# Side-chain substitutions in a minibinder against NADH-quinone oxidoreductase

The binder covers a surface of NADH-quinone oxidoreductase made up of several strands, an adjacent helix, and loops rich in leucine and aromatic residues, with charged side chains scattered among them. It is an 86-residue minibinder that faces this surface with its second and third helices and the loop between them. All structures and changes in binding described here come from computation, not experiment.

Target sequence: MTRALSGEDVARRINEAHPDTAIHNNDTDVWIRPAAILEVSEFLNSDPDLNFSFLNAVTAVDYVEYFELVYHLVSMQNNTSVVIKSKVLGREELSAPSVISVWQGADLQEREIWDLMGIHFEGHPNMKRVLLWEGFPGHPLRKDFLE

Starting binder sequence: MDVEKLRELIKELKKEVREESKKPNSNKPYVFFLGIVAHLLEKEVAIGIYDLDVLRSLLEAGKKFAEKIGSKKFVKRIEEIEEVVN

Computed backbone of the complex, before any changes:
Amino acid sequence: MTRALSGEDVARRINEAHPDTAIHNNDTDVWIRPAAILEVSEFLNSDPDLNFSFLNAVTAVDYVEYFELVYHLVSMQNNTSVVIKSKVLGREELSAPSVISVWQGADLQEREIWDLMGIHFEGHPNMKRVLLWEGFPGHPLRKDFLE
Amino acid sequence: MDVEKLRELIKELKKEVREESKKPNSNKPYVFFLGIVAHLLEKEVAIGIYDLDVLRSLLEAGKKFAEKIGSKKFVKRIEEIEEVVN
């Protein structure tokens, strides 16, 4: 079981490295601007003290007014964890930077989010559906996906 | 939250969806979509963090699919899981 780092401490570390990037936190979670996802991921992975070497999961939630990406990160060296979140505004032409260059484990998980939620990950080398066929009309985990 | 009960209920949901998908008349896309929900619930529980908003979002989608299937069994199963999460 990992030890969850303080969201306030991680937000401070992010902002020391990349000013005005972590925009909100609670005790366990840090919200970052979506345009900064890749640079924050690179920092969290490469910083020798934080050392977040493992992407445990990336998921998405449809809150109607926005989508929220949720990154569960683990440092295997330190046995620590943190939750990084980012709000993606709108409902059409949604995108965020891919983190596949930082964690190869993002490969299929980003494709699942594209497939089911319709968030496109820029820089992913193979952004195709995983569970549904190409040409399937829509994204079944969106709240407005009804028939 | 009773994690052991949650795992048990998700396992039963997966089994029931698998059985439903094998029926000659079960070529409904909503049975497939409910299977996707069950898979993602299992994955979320397996990572051990239990993000309640993620779980609730999945269950909301699952209930809509269960209603489209027209199955009181699947609706009741989703509601049982909701009771453990909430």
């Amino acid at each position: 079981m990992t030890r969850a780092l303080s969201g306030e401490d991680v937000a401070r570390r992010i902002n020391e490295a990349h000013p005005d990037t972590a925009i909100h936190n609670n005790d366990t979670d840090v919200w970052i601007r979506p345009a900064a996802i890749l640079e924050v991921s690179e920092f969290l992975n490469s910083d020798p003290d934080l050392n977040f070497s493992f992407l445990n999961a990336v998921t998405a939630v449809d809150y109607v007014e926005y989508f929220e990406l949720v990154y569960h990160l683990v440092s295997m060296q330190n046995n620590t964890s943190v939750v990084i979140k980012s709000k993606v505004l709108g409902r059409e032409e949604l995108s965020a930077p891919s983190v596949i260059s930082v964690w190869q484990g993002a490969d299929l998980q980003e494709r699942e989010i594209w497939d089911l939620m319709g968030i496109h990950f820029e820089g992913h080398p193979n952004m195709k559906r995983v569970l549904l066929w190409e040409g399937f009309p829509g994204h079944p985990l969106r709240k407005d996906f009804l028939e | 939250m009773d994690v052991e009960k949650l795992r048990e209920l998700i396992k039963e949901l997966k089994k029931e969806v698998r059985e439903e998908s094998k029926k000659p008349n079960s070529n409904k896309p909503y049975v497939f979509f409910l299977g996707i929900v069950a898979h993602l619930l299992e994955k979320e529980v397996a990572i051990g963090i239990y993000d309640l908003d993620v779980l609730r979002s999945l269950l909301e989608a699952g209930k809509k699919f269960a209603e489209k299937i027209g199955s009181k069994k699947f609706v009741k199963r989703i509601e049982e899981i909701e009771e453990v999460v909430n």

Substitutions are always in the binder. Each variant is compared with the parent sequence, meaning the best design up to that point.

1. The first variant combines Phe33Tyr, Glu44Val, Ile49Val and Glu60Ala. In the parent sequence, Phe33 rests on target Phe136, Pro140 and Phe145, Glu44 grazes target Thr59 and His72, Ile49 meets that histidine, and Glu60 forms a salt bridge with target Lys143. Predicted affinity falls. Val49 keeps its contact, but Tyr33 loses Pro140, and neither Val44 nor Ala60 holds the target steadily. The missing salt bridge is one plausible cost.

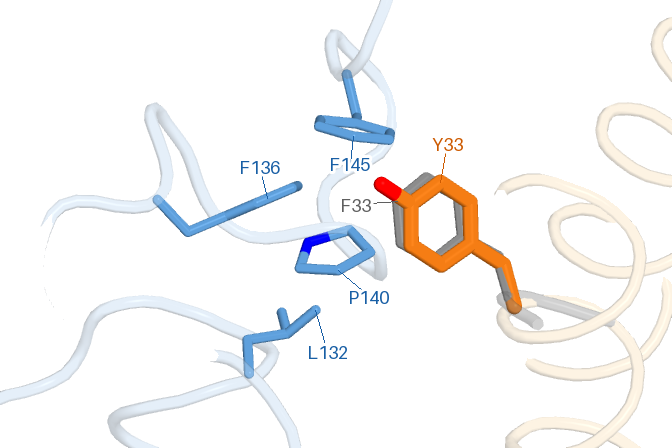
Phe33Tyr beside target Leu132, Phe136, Pro140 and Phe145, with the old side chain gray, the new one orange and target residues blue. Throughout, dashed lines are the polar contacts of just the one model drawn; the discussion ignores those that don't recur across predictions.

2. Phe32Trp, Ile47Asn, Ala61Gly and Lys68Arg are made together. Phe32 lies against target Leu132 and Ile47 against target Asn56, Ala57 and His72, while Ala61 and Lys68 only brush target Leu141 and Glu147, respectively. Computed binding goes down sharply, and no reliable pose emerges. Glycine may weaken the third helix, or tryptophan may crowd the interface, but the effects cannot be separated.

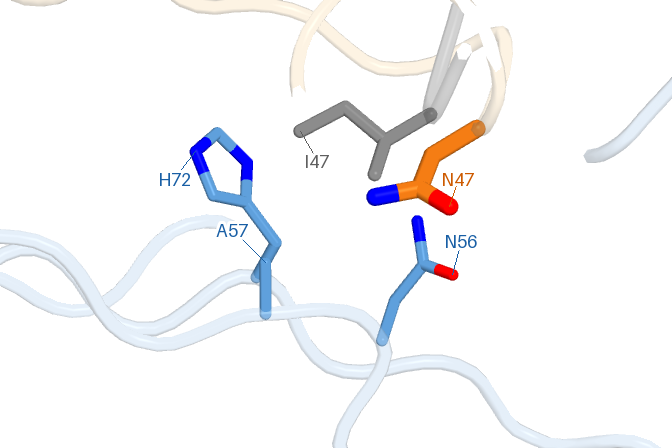
Ile47Asn near target Asn56, Ala57 and His72.

3. Ile49Tyr alters the loop contact with target His72, and Asp53Ile replaces a third-helix residue that hydrogen-bonds to and lies against target Tyr63. The pair is computed to be strongly unfavorable, leaving the binder's placement uncertain. Isoleucine cannot make the aspartate's hydrogen bond, although the tyrosine could also be responsible.

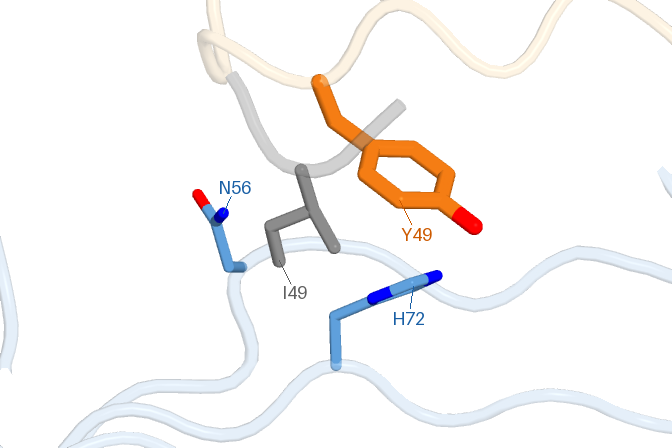
Ile49Tyr with target Asn56 and His72.

4. This variant carries His39Lys, Ile49Ser, Asp51His and Lys64Leu. His39 has no stable partner, Ile49 touches target His72, Asp51 pairs with target Lys85, and Lys64 hydrogen-bonds to the backbone of target Lys143. Predicted affinity drops steeply, with no dependable model of the complex. Giving up a salt bridge, a hydrogen bond and nonpolar bulk at once is a likely explanation.

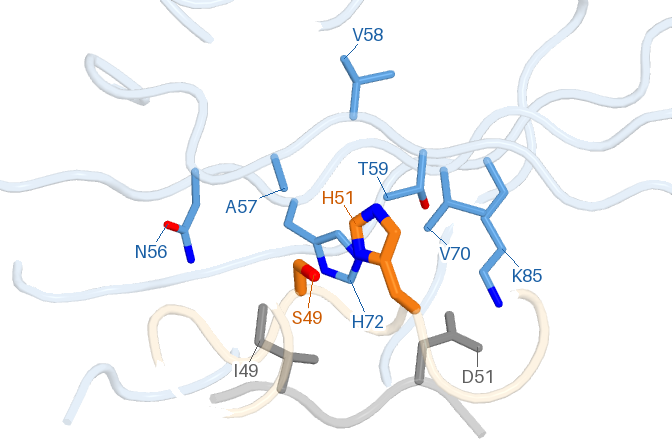
Asp51His and Ile49Ser, superimposed on the earlier design's pose, near target Asn56, Thr59, Val70, His72 and Lys85.

5. Phe33Tyr alone adds a hydroxyl to the second-helix ring that sits on target Phe136, Pro140 and Phe145. Computed binding is essentially unchanged, and the parent sequence stays. Tyr33 retains these contacts, though binder Glu60 no longer lies against target Lys143. The hydroxyl appears tolerated, so it is unlikely to explain variant 1 by itself.

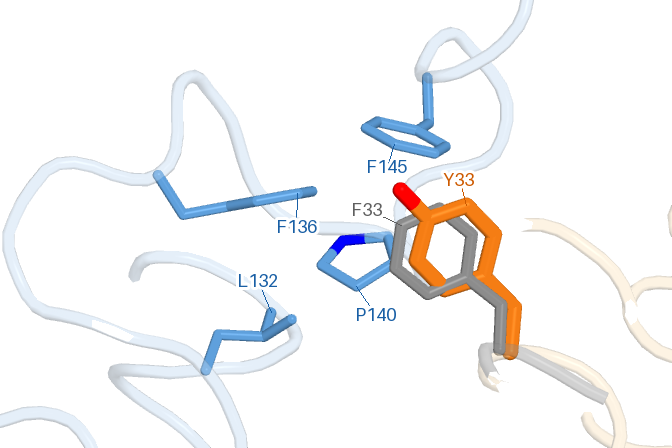
Phe33Tyr among target Leu132, Phe136, Pro140 and Phe145.

6. Lys68Tyr changes a third-helix residue in marginal contact with target Glu147. The variant scores about level with the parent sequence and is not kept. Tyr68 rests on target Leu146 and hydrogen-bonds to its backbone. These contacts bring no predicted gain, perhaps because the end of the target chain is exposed and mobile.

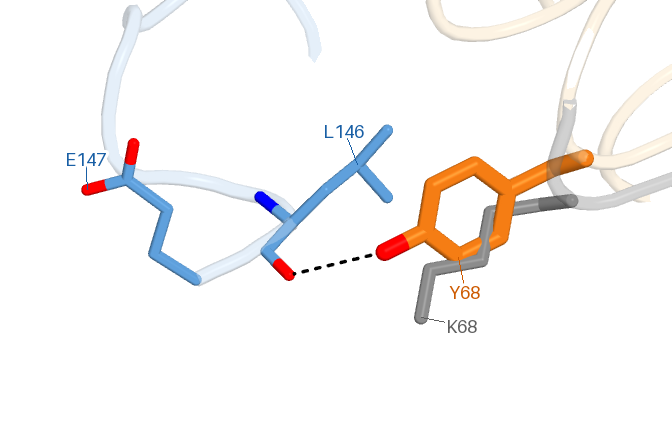
Lys68Tyr next to target Leu146 and Glu147.

7. Phe32Met and Phe33Ala replace the rings on target Leu132 and on the target's Phe136, Pro140 and Phe145 patch. They come with Glu44Thr, near target Thr59 and His72, and Leu58Tyr, at a light contact with target Leu141. The set is computed to be unfavorable. Met32 reaches target Trp133 as well as Leu132, and Tyr58 settles on Leu141, but Ala33 and Thr44 have no steady partners and binder Ile47 loses its contacts. Uncovering the aromatic patch probably contributes.

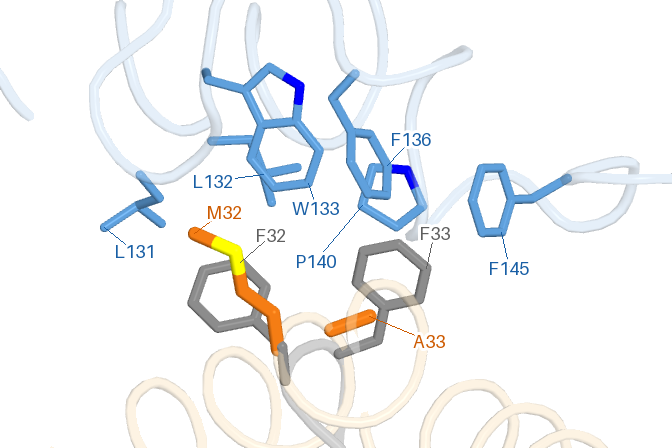
Phe32Met and Phe33Ala facing target Leu131, Leu132, Trp133, Phe136, Pro140 and Phe145.

8. Leu40Ile and Leu58Trp affect residues of the second and third helices. Both lightly touch target Leu141, and Leu40 also skims target Glu112 and Leu116. The variant scores far below the parent sequence and yields no trustworthy pose. Tryptophan may be too large here, and the branched isoleucine may suit the helix less well, but neither is tested alone.

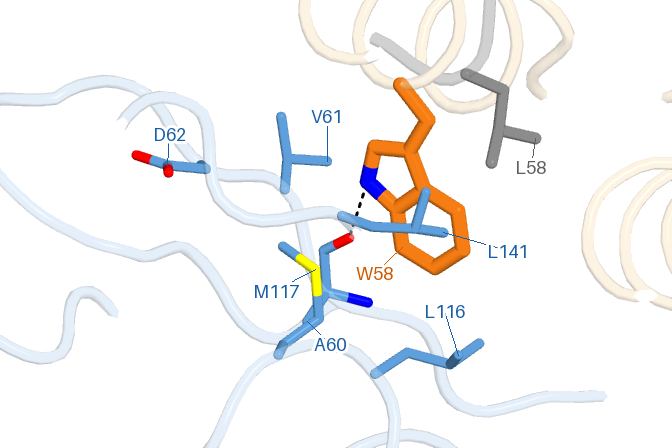
Leu58Trp near target Val61, Leu116, Met117 and Leu141.

9. Glu16Asp shortens an acidic side chain in the first helix that has no lasting contact with the target. Predicted affinity holds steady, and the substitution is not retained. Asp16 is likewise out of contact, consistent with a conservative change away from the interface.

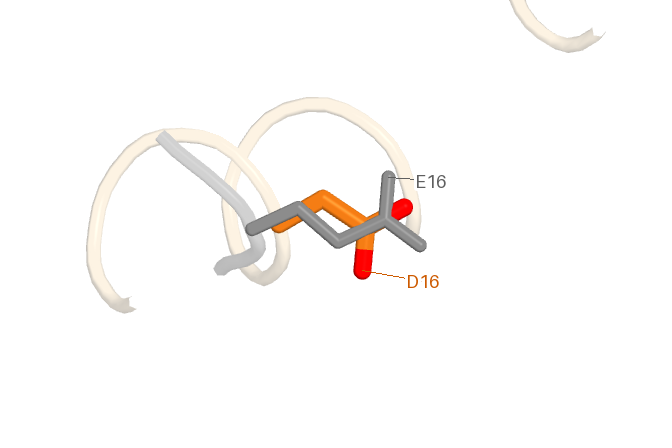
Glu16Asp, with no target residue close enough to be drawn.

10. Ile36Asn puts an amide in the second helix, where isoleucine lies against target Leu116 and Leu131. Computed binding goes down by a wide margin. Asn36 keeps Leu116 but loses Leu131. New hydrogen bonds, from binder His39 to target Glu112 and binder Lys43 to target Gln109, do not compensate. This single substitution suggests that the leucines need a nonpolar partner, since burying an amide costs it its hydrogen bonds to water.

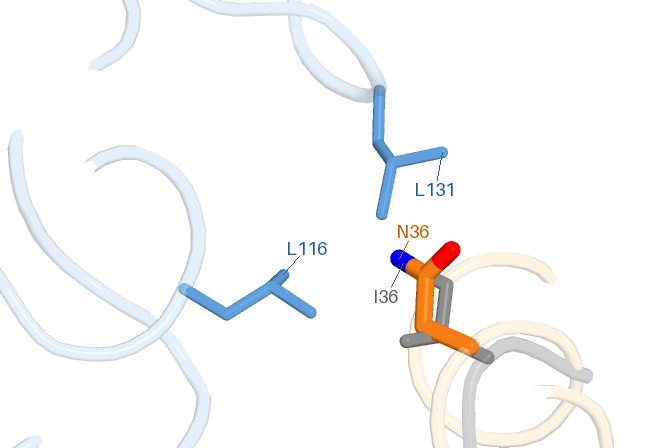
Ile36Asn against target Leu116 and Leu131.

11. Ile49Phe enlarges the loop residue that touches target His72. Predicted affinity rises, and this variant becomes the parent sequence. Phe49 keeps His72 and extends to target Val74, Ser81 and Val83, so the ring probably helps by covering more of the strand surface. The result also casts suspicion on Asp53Ile in variant 3, although tyrosine's hydroxyl might itself fit poorly.

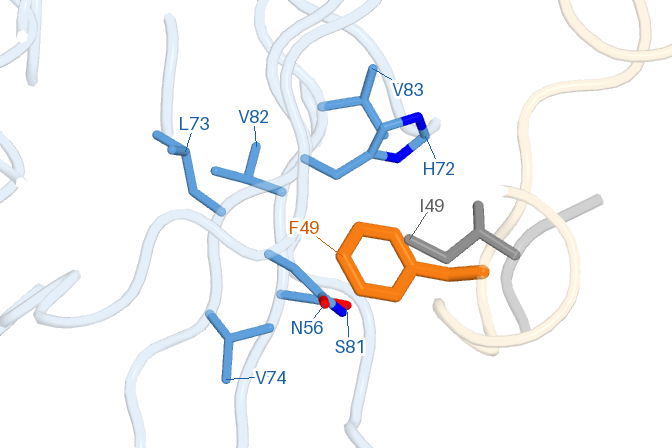
Ile49Phe beside target His72, Val74, Ser81 and Val83.

12. Pro29Phe and Leu40Gln both fall in the second helix. Pro29 has no regular target contact, and Leu40 only grazes target Glu112, Leu116 and Leu141. The pair is computed to be favorable, and both are carried forward. Phe29 meets target Trp133, while Gln40 hydrogen-bonds to Glu112 and rests on Leu116. Added aromatic contact and an amide suited to a partly charged site could each contribute.

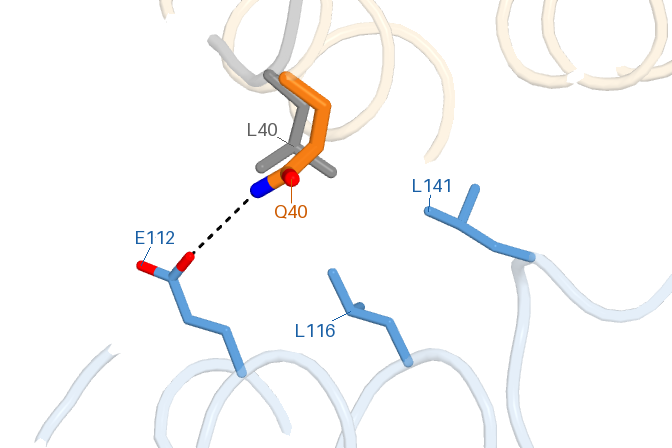
Leu40Gln with target Glu112, Leu116 and Leu141.

13. Phe33Ala removes the ring from target Phe136, Pro140 and Phe145, and Val54Ile enlarges a third-helix residue lying on target Thr59, Val61 and Val70. Predicted affinity falls markedly. Ile54 keeps the same partners, whereas Ala33 has none, and binder Glu44 and Ile47 both lose target His72. As in variant 7, alanine seems too short to cover the patch, though crowding by Ile54 is not excluded.

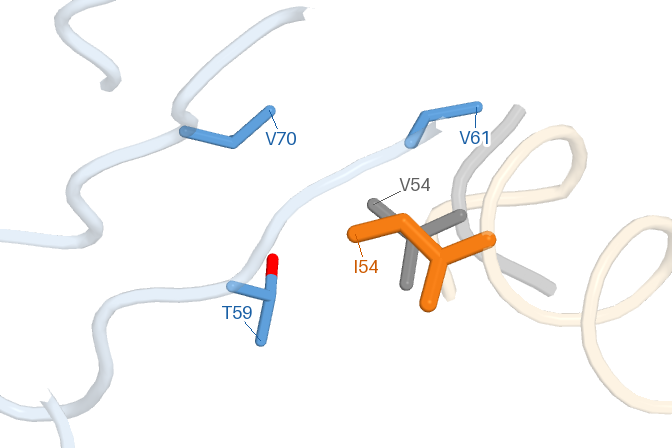
Val54Ile against target Thr59, Val61 and Val70.

14. Phe33Leu, Glu44Arg, Ile47Ser and Ala61Arg are introduced together. Phe33 covers the target's aromatic patch, Glu44 now hydrogen-bonds to target His72, Ile47 touches target Asn56, Ala57 and His72, and Ala61 just reaches target Leu141. The variant scores above the parent sequence and replaces it. Leu33 preserves the patch contacts, Arg44 lies on target Thr59, and Ser47 makes a backbone hydrogen bond with Asn56. Arg61 runs along target Leu141, Arg142 and Lys143, hydrogen-bonding to the backbone of the latter two. Its long reach is a plausible source of the gain, but no substitution is isolated.

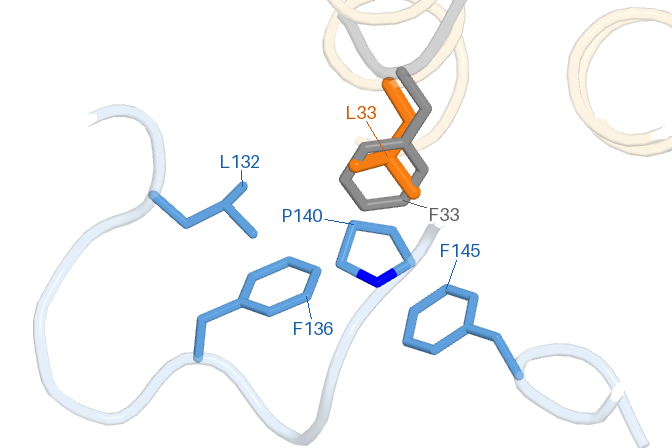
Phe33Leu facing target Leu132, Phe136, Pro140 and Phe145.

15. Ser47Leu changes the residue with the backbone hydrogen bond to target Asn56, and Phe49Glu replaces the ring now resting on target Val70, His72 and Val83. Computed binding goes down greatly. Leu47 keeps the hydrogen bond, while Glu49 touches target Ala57 and His72 and leaves the valines. A carboxylate is probably a poor match for that nonpolar surface.

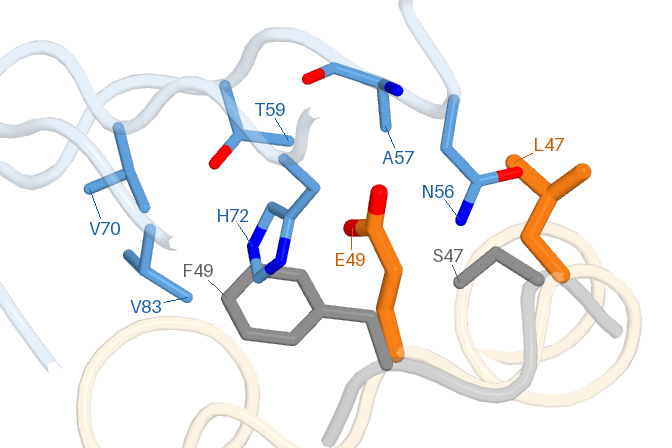
Phe49Glu and Ser47Leu near target Asn56, Ala57, Val70, His72 and Val83.

16. Leu33Phe, Gln40Leu, Ser47Ile and Phe49Ile restore starting residues. The side chains they replace contact, in order, the target's aromatic patch, its Leu116, its Asn56, and its Val70, His72 and Val83. Predicted affinity falls. Phe33 still covers the patch, but Leu40 makes only glancing contact, Ile47 touches Asn56 without the hydrogen bond, and Ile49 misses the valines. The last of these agrees with variant 11, although the others may share the cost.

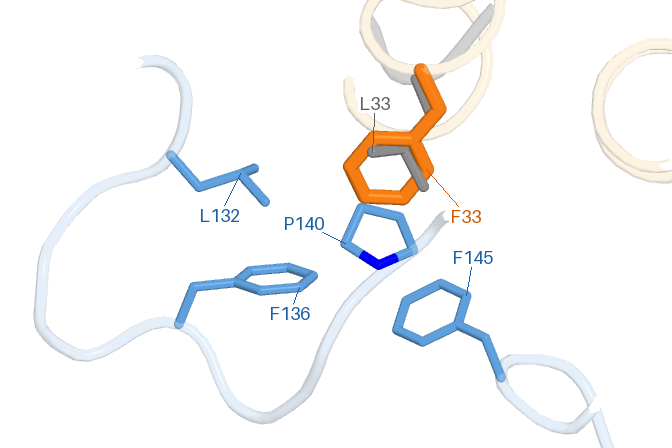
Leu33Phe among target Leu132, Phe136, Pro140 and Phe145.

17. Phe49Gln and Arg61Gln replace the ring on target Val70, His72 and Val83 and the arginine along target Leu141, Arg142 and Lys143. The combination is computed to be unfavorable. Gln49 hydrogen-bonds to target Thr2 and Asn56 and keeps His72, but loses the valines. Gln61 hydrogen-bonds to the backbone of target Pro140 and Arg142 and, of its former packing partners, keeps only Leu141. The new polar contacts apparently do not make up for the lost packing.

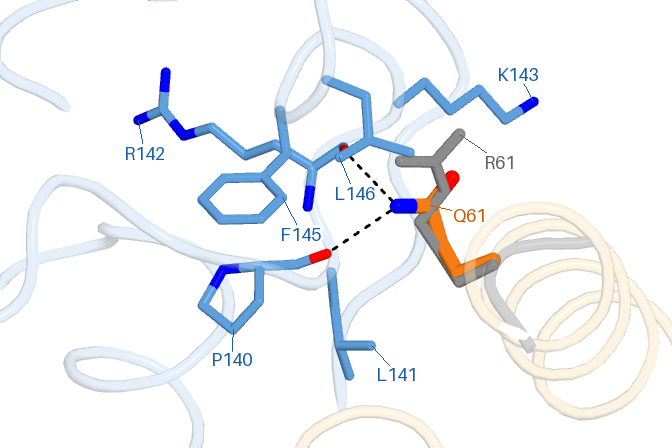
Arg61Gln beside target Pro140, Leu141, Arg142 and Lys143.

The best design overall is variant 14, which carries Pro29Phe, Phe33Leu, Leu40Gln, Glu44Arg, Ile47Ser, Ile49Phe and Ala61Arg. Its predicted binding is far better than that of the starting design, and its interface is modelled with confidence.

Final binder sequence: MDVEKLRELIKELKKEVREESKKPNSNKFYVFLLGIVAHQLEKRVASGFYDLDVLRSLLERGKKFAEKIGSKKFVKRIEEIEEVVN

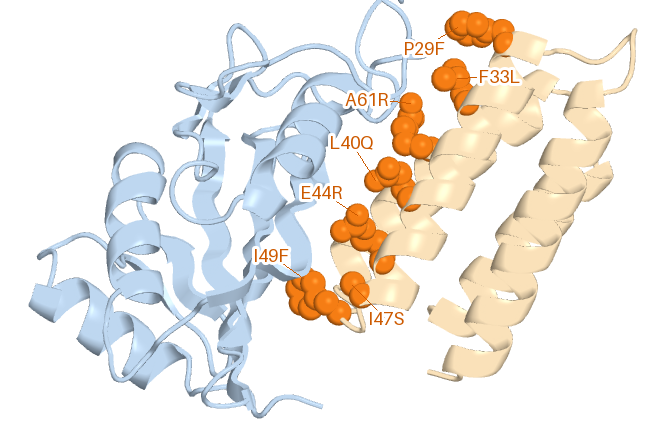
The whole final complex, with the target pale blue, the binder pale orange and side chains that differ from the start as orange spheres.

For this target, the predictions favor nonpolar coverage supported by polar contacts. The clearest preferences, each tested alone, are for phenylalanine over isoleucine at binder position 49, over target Val70, His72 and Val83, and isoleucine over asparagine at binder position 36, against target Leu116. Binder position 33 appears to need a sizable hydrophobic side chain for target Phe136, Pro140 and Phe145, with leucine, phenylalanine and tyrosine all accommodated. Binder Phe29, Phe32 and Phe65 cover more of the same loops.

With less direct evidence, the predictions favor glutamine at binder position 40, beside target Leu116, and arginine at 61, reaching the backbone of target Arg142 and Lys143. They also support keeping binder Asp51, Asp53 and Glu60 opposite target Lys85, Tyr63 and Lys143, respectively. The salt bridge from binder Lys43 to target Glu112 is present in the final design but untested. The substitutions to avoid are polar residues at binder positions 36 and 49, alanine at 33, and possibly tryptophan at 32 or 58, though most of these are seen only in combination.